Substitutions in a nanobody against a RelE/StbE family toxin

One tyrosine stands apart in the site considered here: it sits on a strand, while the rest of the site lies in helices. It belongs to the target, a bacterial RelE/StbE family addiction module toxin, and the binder is a nanobody. All structures and outcomes below are computed, with a model's assessment of the interface settling each comparison in place of an experiment.

Target sequence: MENKVYHLRYLPIFEQDLISTASYITNVLKNEDAALRLVDDVEAAIMERLNNPVAFEPYVSAKKRDYPYYRIYVRNYVIYYVVIDDVMEVRRLLYGARDTDKHL

Starting nanobody: QLQLVETGGGLVKPGGSLRLSCVVSGFSIILGLNAWVRQAPGKELEWVSSIIAILGKTYYEDSVKGRFTISTDNAKNTLYLQMSSLKPEDTAVYYCARRSYVPDRLEYWGQGTQVTVSS

Co-folded model of the target and the binder:
């Protein structure tokens, strides 16, 4: 059985999403521990998905795109990524109730 | 395949300055706690400084406060330690290291860079 090795790439906008989320939880909700636990949970979920990022159902959207989007659910957040050759490119972290197509 | 590679060590006179760099690949530097740890000859490992890049928070061991500055360049995925007012007792191998935020042990280490402070 042949296992393909995938490599991570984080888009700057994803990093901004995560920084904004951690900052909100820390500074507005006054809960730094929860912010740091979320970051750890996000990283852990991404690293687990990296083992086989294409083994999951793509996100279906009315919007036409060059690559299918995939989702990782972490608490009330959804991480969106695409796979380009052997690269798992992590693109967004969005709160789950938001209009996904508008923000992708 | 996380890698951490330190550079910038060397020989410097007391009172001098050095900047250490640690280039991180495989992970984003904002996704964990990043630290500098040193080991002087015949001594145990000593934590020097940490940064929580996602929150912009920095921490220093008492003996280096005011002399050392930890920082990051997130775009270059690089951790820095700016050392000034160096003393002979700062002589050590300096390692960059990182961990996830919740587990309280450093999980990944570089190979180290030698800093020697001598007349």
């Amino acid at each position: 059985m042949e296992n393909k090795v995938y490599h991570l790439r984080y888009l700057p906008i994803f990093e901004q999403d995560l920084i904004s989320t951690a900052s909100y939880i820390t500074n507005v909700l006054k809960n730094e521990d929860a912010a740091l636990r979320l970051v750890d949970d996000v990283e852990a979920a991404i690293m687990e998905r990296l083992n086989n990022p294409v083994a999951f159902e793509p996100y279906v959207s009315a919007k036409k795109r060059d690559y299918p989007y995939y989702r990782i659910y972490v608490r009330n957040y959804v991480i969106y990524y695409v796979v380009i050759d052997d690269v798992m490119e992590v693109r967004r972290l969005l709160y789950g109730a938001r209009d996904t197509d508008k923000h992708l | 395949q996380l890698q951490l590679v330190e550079t910038g060590g060397g020989l410097v006179k007391p009172g001098g300055s050095l900047r250490l760099s640690c280039v991180v690949s495989g992970f984003s530097i904002i996704l964990g706690l990043n630290a500098w740890v040193r080991q002087a000859p015949g001594k145990e490992l000593e934590w020097v400084s940490s940064i929580i890049a996602i929150l912009g928070k920095t921490y220093y061991e008492d003996s280096v406060k005011g002399r050392f500055t930890i920082s990051t360049d997130n775009a270059k995925n690089t951790l820095y330690l700016q050392m000034s007012s160096l003393k002979p007792e700062d002589t050590a191998v300096y390692y960059c290291a990182r961990r996830s935020y919740v587990p309280d042990r450093l999980e990944y280490w570089g190979q180290g860079t030698q800093v020697t402070v001598s007349s």

Numbering is sequential along each chain and follows no antibody scheme. The nanobody uses all three of its binding loops. In CDR1, Ser28, Ile30 and Leu31 meet target Tyr10, Glu15, Ile19 and Glu43. In CDR2, Ile52, Ile54 and Leu55 cover a largely nonpolar surface including target Leu18, Ala22, Leu36 and Val39, while Lys57 pairs with target Glu32. In CDR3, Arg98 pairs with target Glu43, and the backbones of Tyr101 and Val102 hydrogen-bond to target Asp40. Each trial modifies the best design so far, called the reference, and is compared with it.

Trial 1, L55S+S100R, comes out behind the starting design in the prediction. Binder Leu55 rests against target Ala22, Thr26, Glu32 and Leu36, whereas binder Ser100 only grazes target Asp40 and Glu43. Losing the leucine's nonpolar surface may cost more than an arginine near those acids can repay, but the variant has no reliable pose to confirm this.

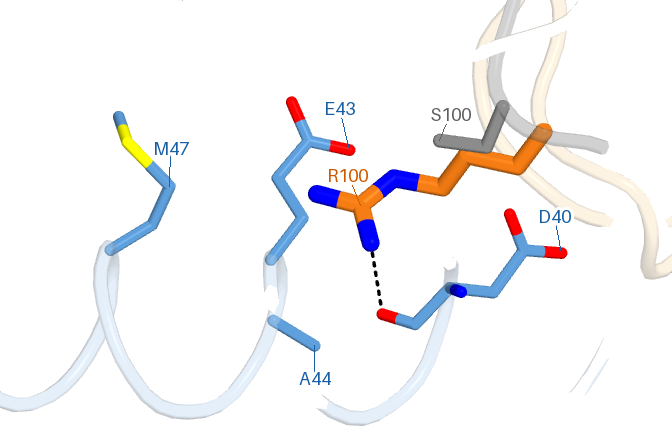
S100R is shown near target Asp40, Glu43 and Met47, with the old side chain gray, the new one orange and target residues blue. In every panel, a dashed line is a polar contact in that particular model; some don't hold up in repeat predictions, and the text doesn't count them.

In trial 2, I30Y+Y101W, predicted binding is weaker. Binder Ile30 lies against target Glu15 and Ile19, and binder Tyr101 against target Leu36, Val39 and Asp40. Both replacements are bulkier, so a poor fit is plausible, although the model cannot place this variant with confidence.

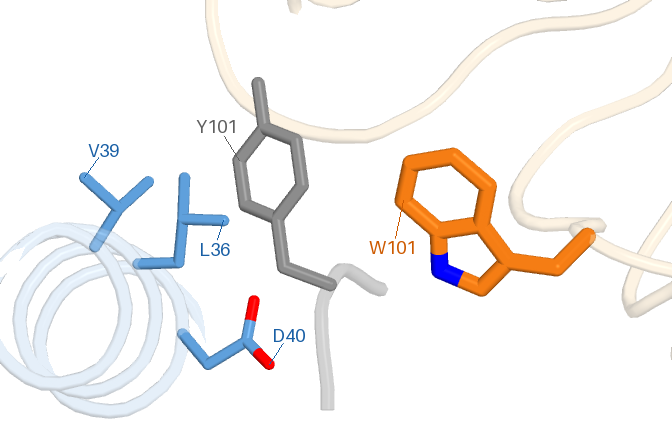
Y101W, laid onto the earlier design's pose, appears with target Leu36, Val39 and Asp40.

Trial 3, F27H+L55G, scores below the reference. Binder Phe27 in CDR1 hardly reaches target Glu43, so it has little direct contact to lose. Glycine, however, removes the whole side chain between target Ala22 and Leu36 and tends to loosen a loop. That may be the greater cost, though the new pose is uncertain.

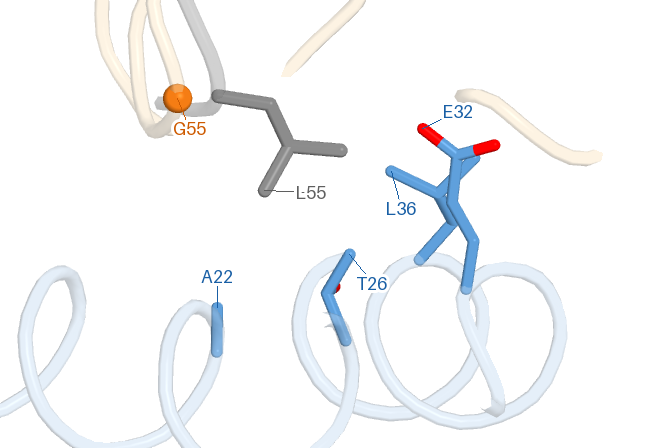
L55G is shown with target Ala22, Thr26, Glu32 and Leu36.

Trial 4, S28Y+L31K+I54L, falls far behind in the prediction. The substitutions replace a serine hydrogen-bonded to target Glu15, put a charge where leucine meets target Tyr10 and Glu43, and reshape the side chain facing target Leu18, Ile19, Ala22 and Val39. Any of these could hurt, and no dependable pose separates them.

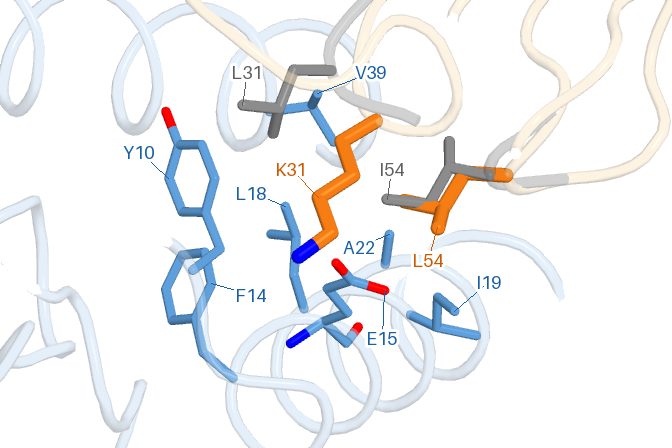
I54L and L31K appear among target Tyr10, Phe14, Leu18, Ile19 and Val39.

With L31F+I54V in trial 5, predicted binding is far stronger. Where binder Leu31 touches only target Tyr10 and Glu43, Phe31 also reaches target Phe14, Leu18, Val39 and Val42. The smaller Val54 keeps the isoleucine's partners, and binder Ile30 trades target Glu15 for Leu18. The ring appears to fill a hydrophobic pocket between the helices, shielding it from water, though the valine may contribute too. Both substitutions are carried into the new reference.

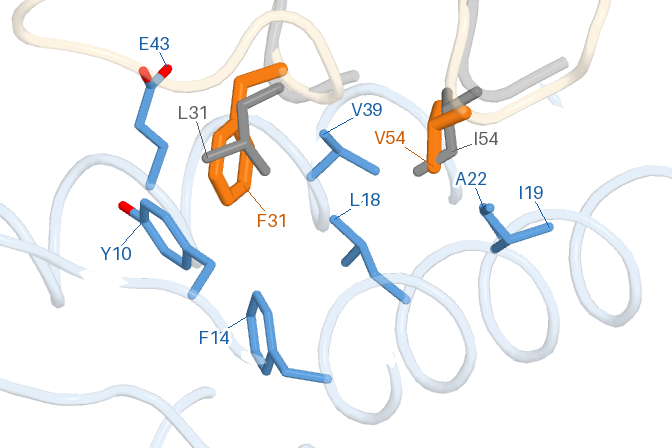
L31F and I54V are shown with target Tyr10, Phe14, Leu18, Ile19, Val39 and Glu43.

Trial 6, G26Y+Y101K, is less likely to bind than this new reference, by the model. Tyr26 in CDR1 gains packing against target Met47. Lys101, however, keeps only target Asp40, giving up Leu36 and Val39, and binder residues 101 and 102 both lose their backbone hydrogen bonds to that aspartate. A positive charge near an acid seems a poor exchange for these contacts.

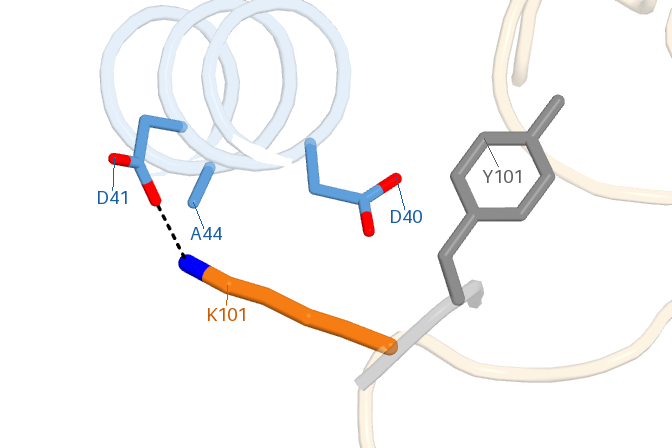
Y101K, with the old binder laid onto the new pose, appears beside target Asp40, Asp41 and Ala44.

Trial 7, I30V+L55E+R98H, scores far below the reference. The pose shifts, and binder Val30 touches target Glu15 in place of Leu18 and Ile19. Binder Glu55 hydrogen-bonds to target Thr26 but brings its negative charge close to target Glu32. Binder His98 offers target Glu43 a hydrogen bond where arginine makes a salt bridge. Poorer packing and poorer charge matching probably add up.

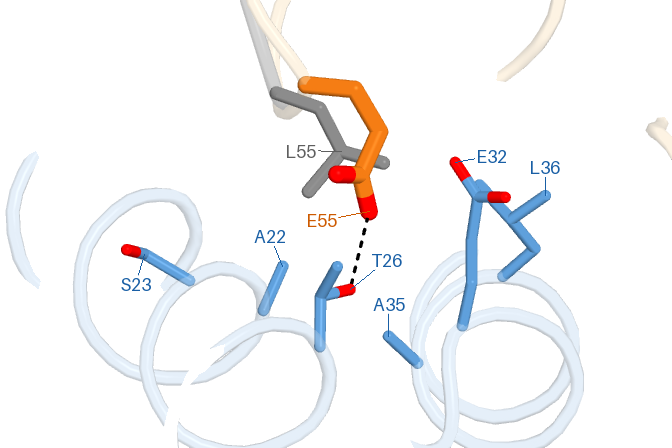
L55E is shown with target Ala22, Thr26, Glu32 and Leu36.

For trial 8, I30E+L55I, predicted binding is much weaker. Glutamate puts a charge where binder Ile30 covers target Leu18 and Ile19, close to the target's acidic Glu15. Isoleucine changes the branching of the side chain facing target Ala22, Glu32 and Leu36. The charge is the more obvious suspect, but the model settles on no trustworthy arrangement.

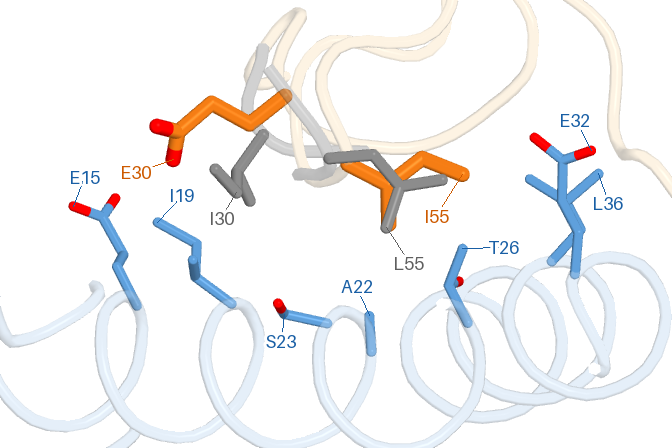
L55I and I30E appear with target Glu15, Ile19, Ala22, Glu32 and Leu36.

Trial 9, F31H+Y101E, comes out far behind in the prediction. Histidine brings a smaller, polar ring to the pocket that binder Phe31 occupies, and glutamate puts an acid where binder Tyr101 meets target Asp40. Both look chemically mismatched, an inference from the reference alone because the variant's placement is unreliable.

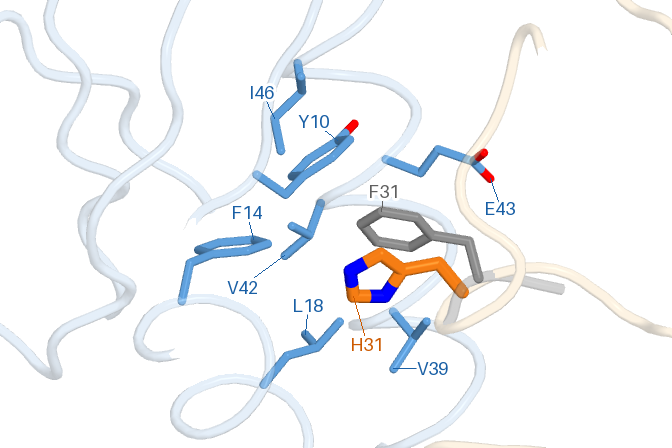
F31H, laid onto the earlier design's pose, is shown among target Tyr10, Phe14, Leu18, Val39 and Val42.

In trial 10, V54T+Y101I scores below the reference. Binder Ile101 preserves the tyrosine's contacts, but Thr54 holds only target Leu18 and Val39, losing Ile19 and Ala22. Binder Ile30 also slips from target Leu18 to Glu15. Threonine has nearly the shape of valine, so its hydroxyl may be what this nonpolar patch disfavors.

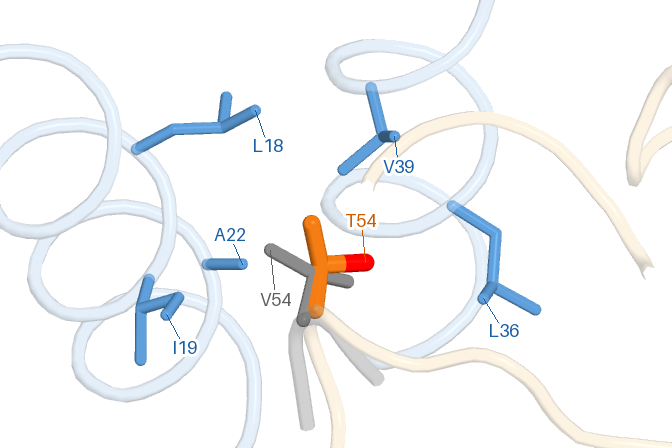
V54T appears with target Leu18, Ile19, Ala22 and Val39.

Trial 11, I30F+V54L, is much less likely to bind, by the model. Binder Phe30 adds target Glu15 to the isoleucine's partners, but Leu54 retains only target Val39. Nearby, binder Phe31 loses target Val42 and binder Ser28 leaves target Tyr10. Enlarging two side chains that share target Leu18 and Ile19 may keep their neighbors from seating fully.

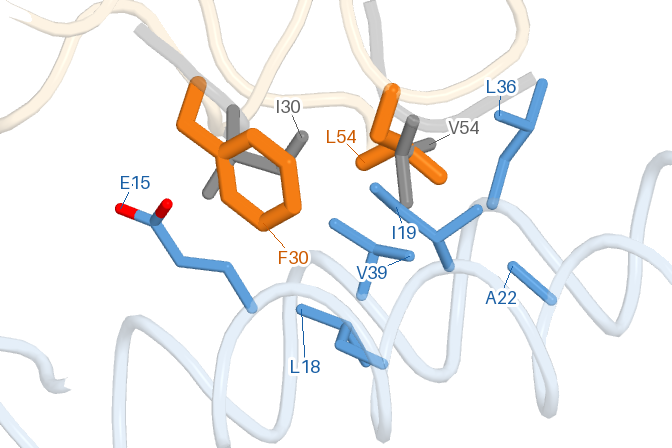
V54L and I30F are shown with target Glu15, Leu18, Ile19, Ala22 and Val39.

Trial 12, F31L+V102I, gives weaker predicted binding. Binder Ile102 keeps the backbone bond to target Asp40 and adds contact with target Arg37. The return to Leu31 gives up target Phe14, Val39 and Val42. Since binder Val54 is still present, this supports a role for the ring in trial 5, though the second substitution prevents a clean test.

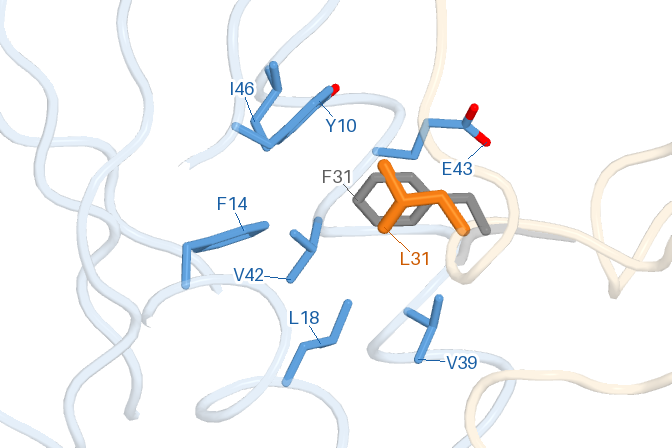
F31L appears among target Tyr10, Phe14, Leu18, Val39, Val42 and Glu43.

In trial 13, L55Y+Y101F+V102I comes out behind in the prediction. Binder Tyr55 gains a hydrogen bond to target Thr26, and Ile102 again reaches target Arg37. Against that, binder Phe101, Ile52 and Val54 are out of contact with target Val39, Leu36 and Ala22, respectively. The additions apparently do not offset these scattered losses of nonpolar packing.

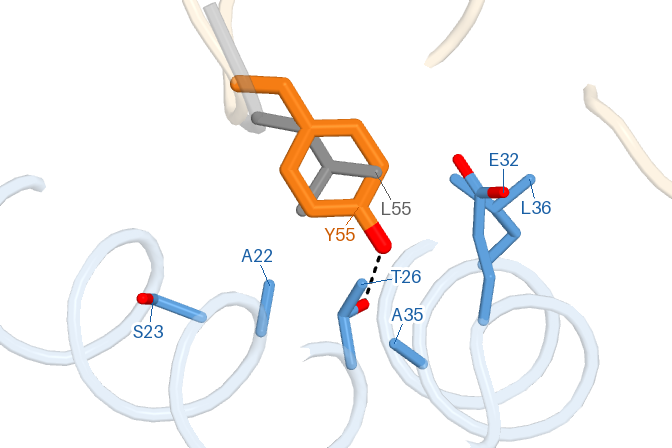
L55Y is shown beside target Ala22, Thr26, Glu32 and Leu36.

Trial 14, K57R+R98E, scores far below the reference. Binder Arg57 maintains the salt bridge to target Glu32, but Glu98 loses the one to target Glu43 and finds no stable partner. Binder Leu55 also leaves target Leu36. The charge reversal is the likelier cause, since it replaces attraction to an acidic surface with possible repulsion.

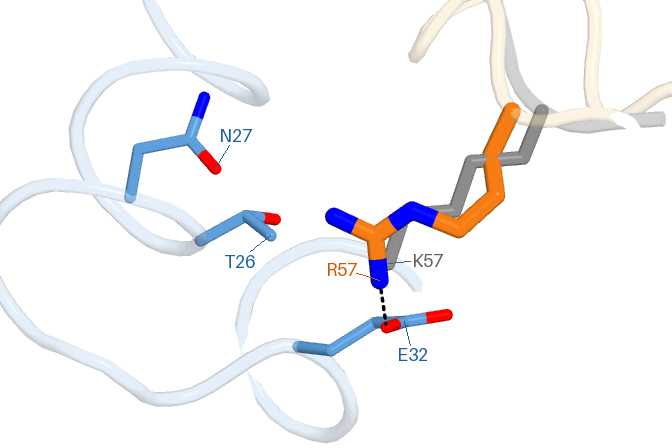
K57R appears with target Thr26, Asn27 and Glu32.

With F31L+I52L+L55I in trial 15, the nanobody is less likely to bind, by the model. The two CDR2 substitutions keep their target partners, while Leu31 again fails to reach target Phe14, Val39 and Val42. Seeing the same loss alongside different substitutions strengthens the case for phenylalanine.

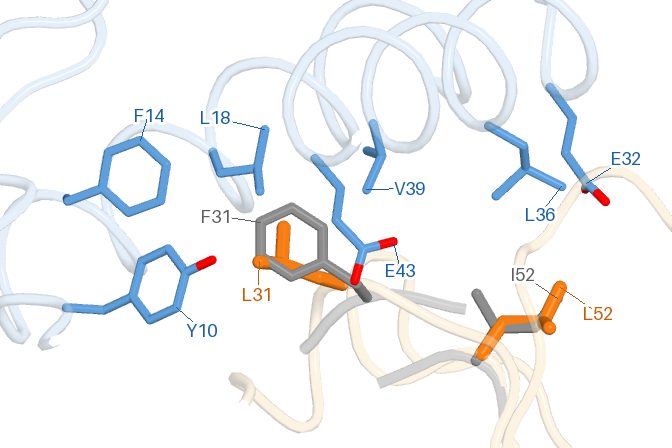
F31L and I52L are shown with target Tyr10, Phe14, Leu18, Leu36 and Val39.

Trial 16, S28N+Y101L, comes out ahead in the prediction. In the current reference, binder Ser28 only touches target Tyr10; the longer Asn28 keeps that contact and hydrogen-bonds to target Glu15. Binder Leu101 retains target Leu36, Val39 and Asp40, backbone bond included, so these contacts need no aromatic ring. Binder Val102 gains target Arg37, while binder Ile52 and Val54 lose target Leu36 and Ala22, respectively. The added hydrogen bond or a better seated CDR3 could explain the gain. Both substitutions join the reference.

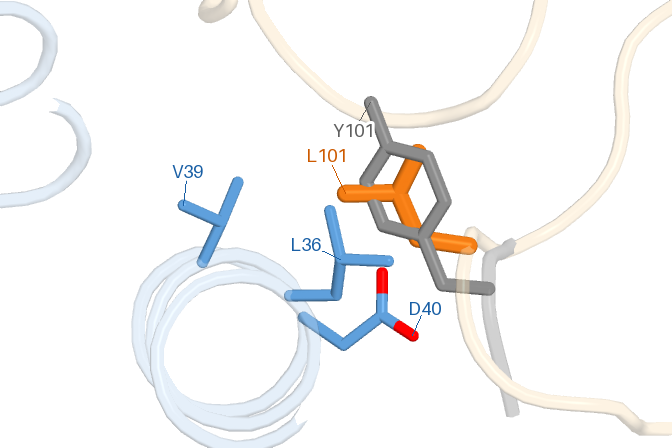
Y101L appears against target Leu36, Val39 and Asp40.

Trial 17, V102T+P103S+E107N, scores above that reference. Binder Thr102 keeps the valine's packing against target Leu36 and Arg37 and its backbone bond to Asp40, and its hydroxyl now bonds to the same aspartate. Binder Leu55 loses target Leu36. Binder positions 103 and 107 make no lasting contact before or after, but may affect loop shape or overall charge, so the hydroxyl cannot take sole credit. All three substitutions are carried forward.

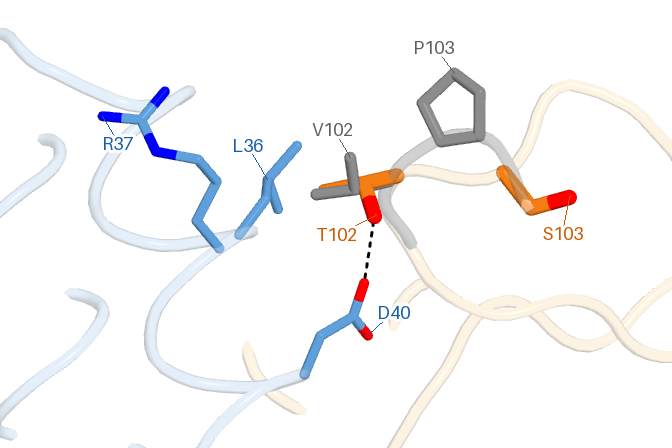
V102T and P103S are shown near target Leu36, Arg37 and Asp40.

In trial 18, L55T+T102N, predicted binding is weaker. Binder Asn102 preserves the hydrogen bonding to target Asp40 and exchanges packing against target Leu36 for a bond to its backbone. Binder Thr55 gives up target Ala22 and Glu32 and merely brushes Leu36. The extra polar contact seems insufficient to replace the lost packing.

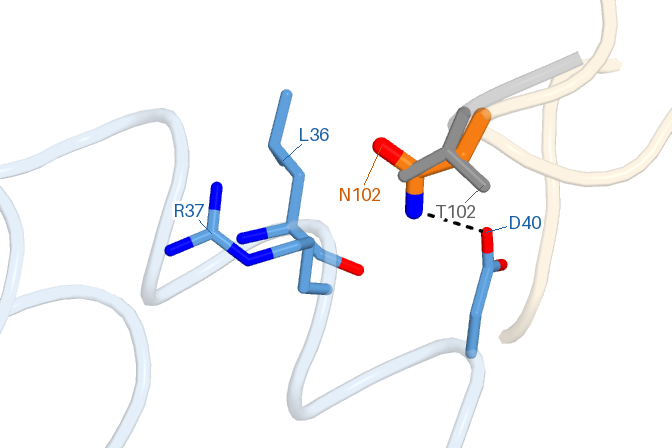
T102N appears with target Leu36, Arg37 and Asp40.

Trial 19, F27N+V54M, lands far behind in the prediction. Both new residues gain contacts: Asn27 hydrogen-bonds to target Glu43, and Met54 adds target Ala22. Their neighbors lose some, with binder Ile30 moving from target Leu18 to Glu15 and binder Leu55 leaving target Ala22 and Glu32. The longer methionine may displace them, or removing Phe27 may unsettle CDR1; the contacts cannot decide between these.

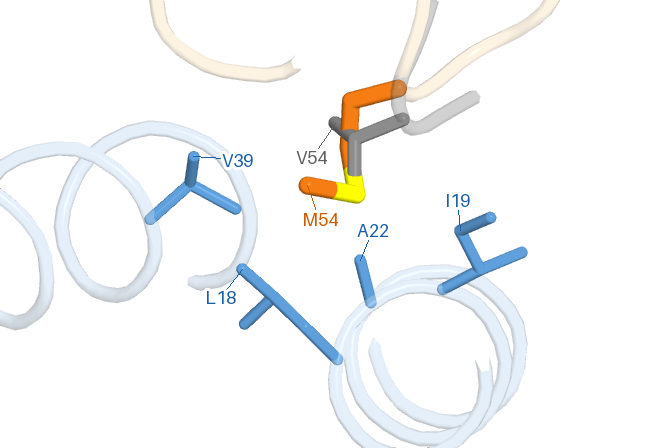
V54M is shown among target Leu18, Ile19, Ala22 and Val39.

The best design overall is the one from trial 17, which carries S28N+L31F+I54V+Y101L+V102T+P103S+E107N. Its predicted binding is far stronger than that of the starting nanobody, and its interface is modelled with confidence.

Final nanobody: QLQLVETGGGLVKPGGSLRLSCVVSGFNIIFGLNAWVRQAPGKELEWVSSIIAVLGKTYYEDSVKGRFTISTDNAKNTLYLQMSSLKPEDTAVYYCARRSLTSDRLNYWGQGTQVTVSS

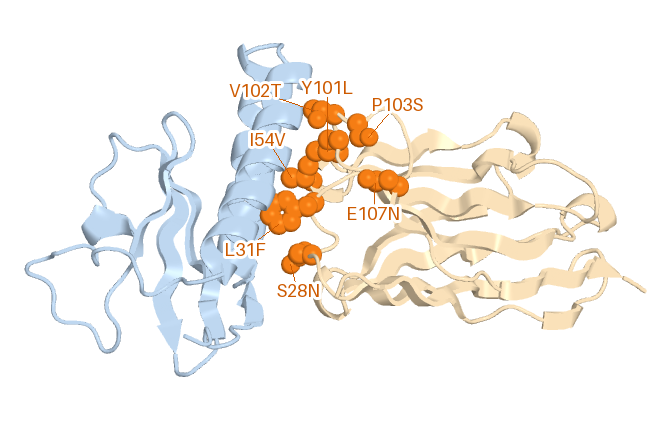
The whole final complex is shown with the target pale blue, the binder pale orange and the side chains that differ from the start as orange spheres.

Because every trial combines substitutions, preferences at single positions remain inferences. The predictions favor a closely fitted nonpolar center, with binder Phe31 reaching among target Tyr10, Phe14, Leu18, Val39 and Val42. Around it they favor modest aliphatic side chains on the binder: Ile30 and Val54 over target Leu18 and Ile19, Leu55 by target Ala22, and Leu101 against target Leu36 and Val39.

At the rim, the predictions favor partners for the target's acids. Binder Lys57 and Arg98 supply positive charges for target Glu32 and Glu43, and binder Asn28 donates a hydrogen bond to target Glu15. Target Asp40 is held by the backbone of binder residues 101 and 102 and by the hydroxyl of Thr102.

The designs that fall behind suggest what to avoid in the binder: smaller or polar residues at 31, leucine, methionine or a hydroxyl at 54, aromatic rings at 30, short side chains at 55, either charge at 101, and acids at 30, 55 or 98. Above all, the predictions favor additions that leave the central packing and the salt bridges in place.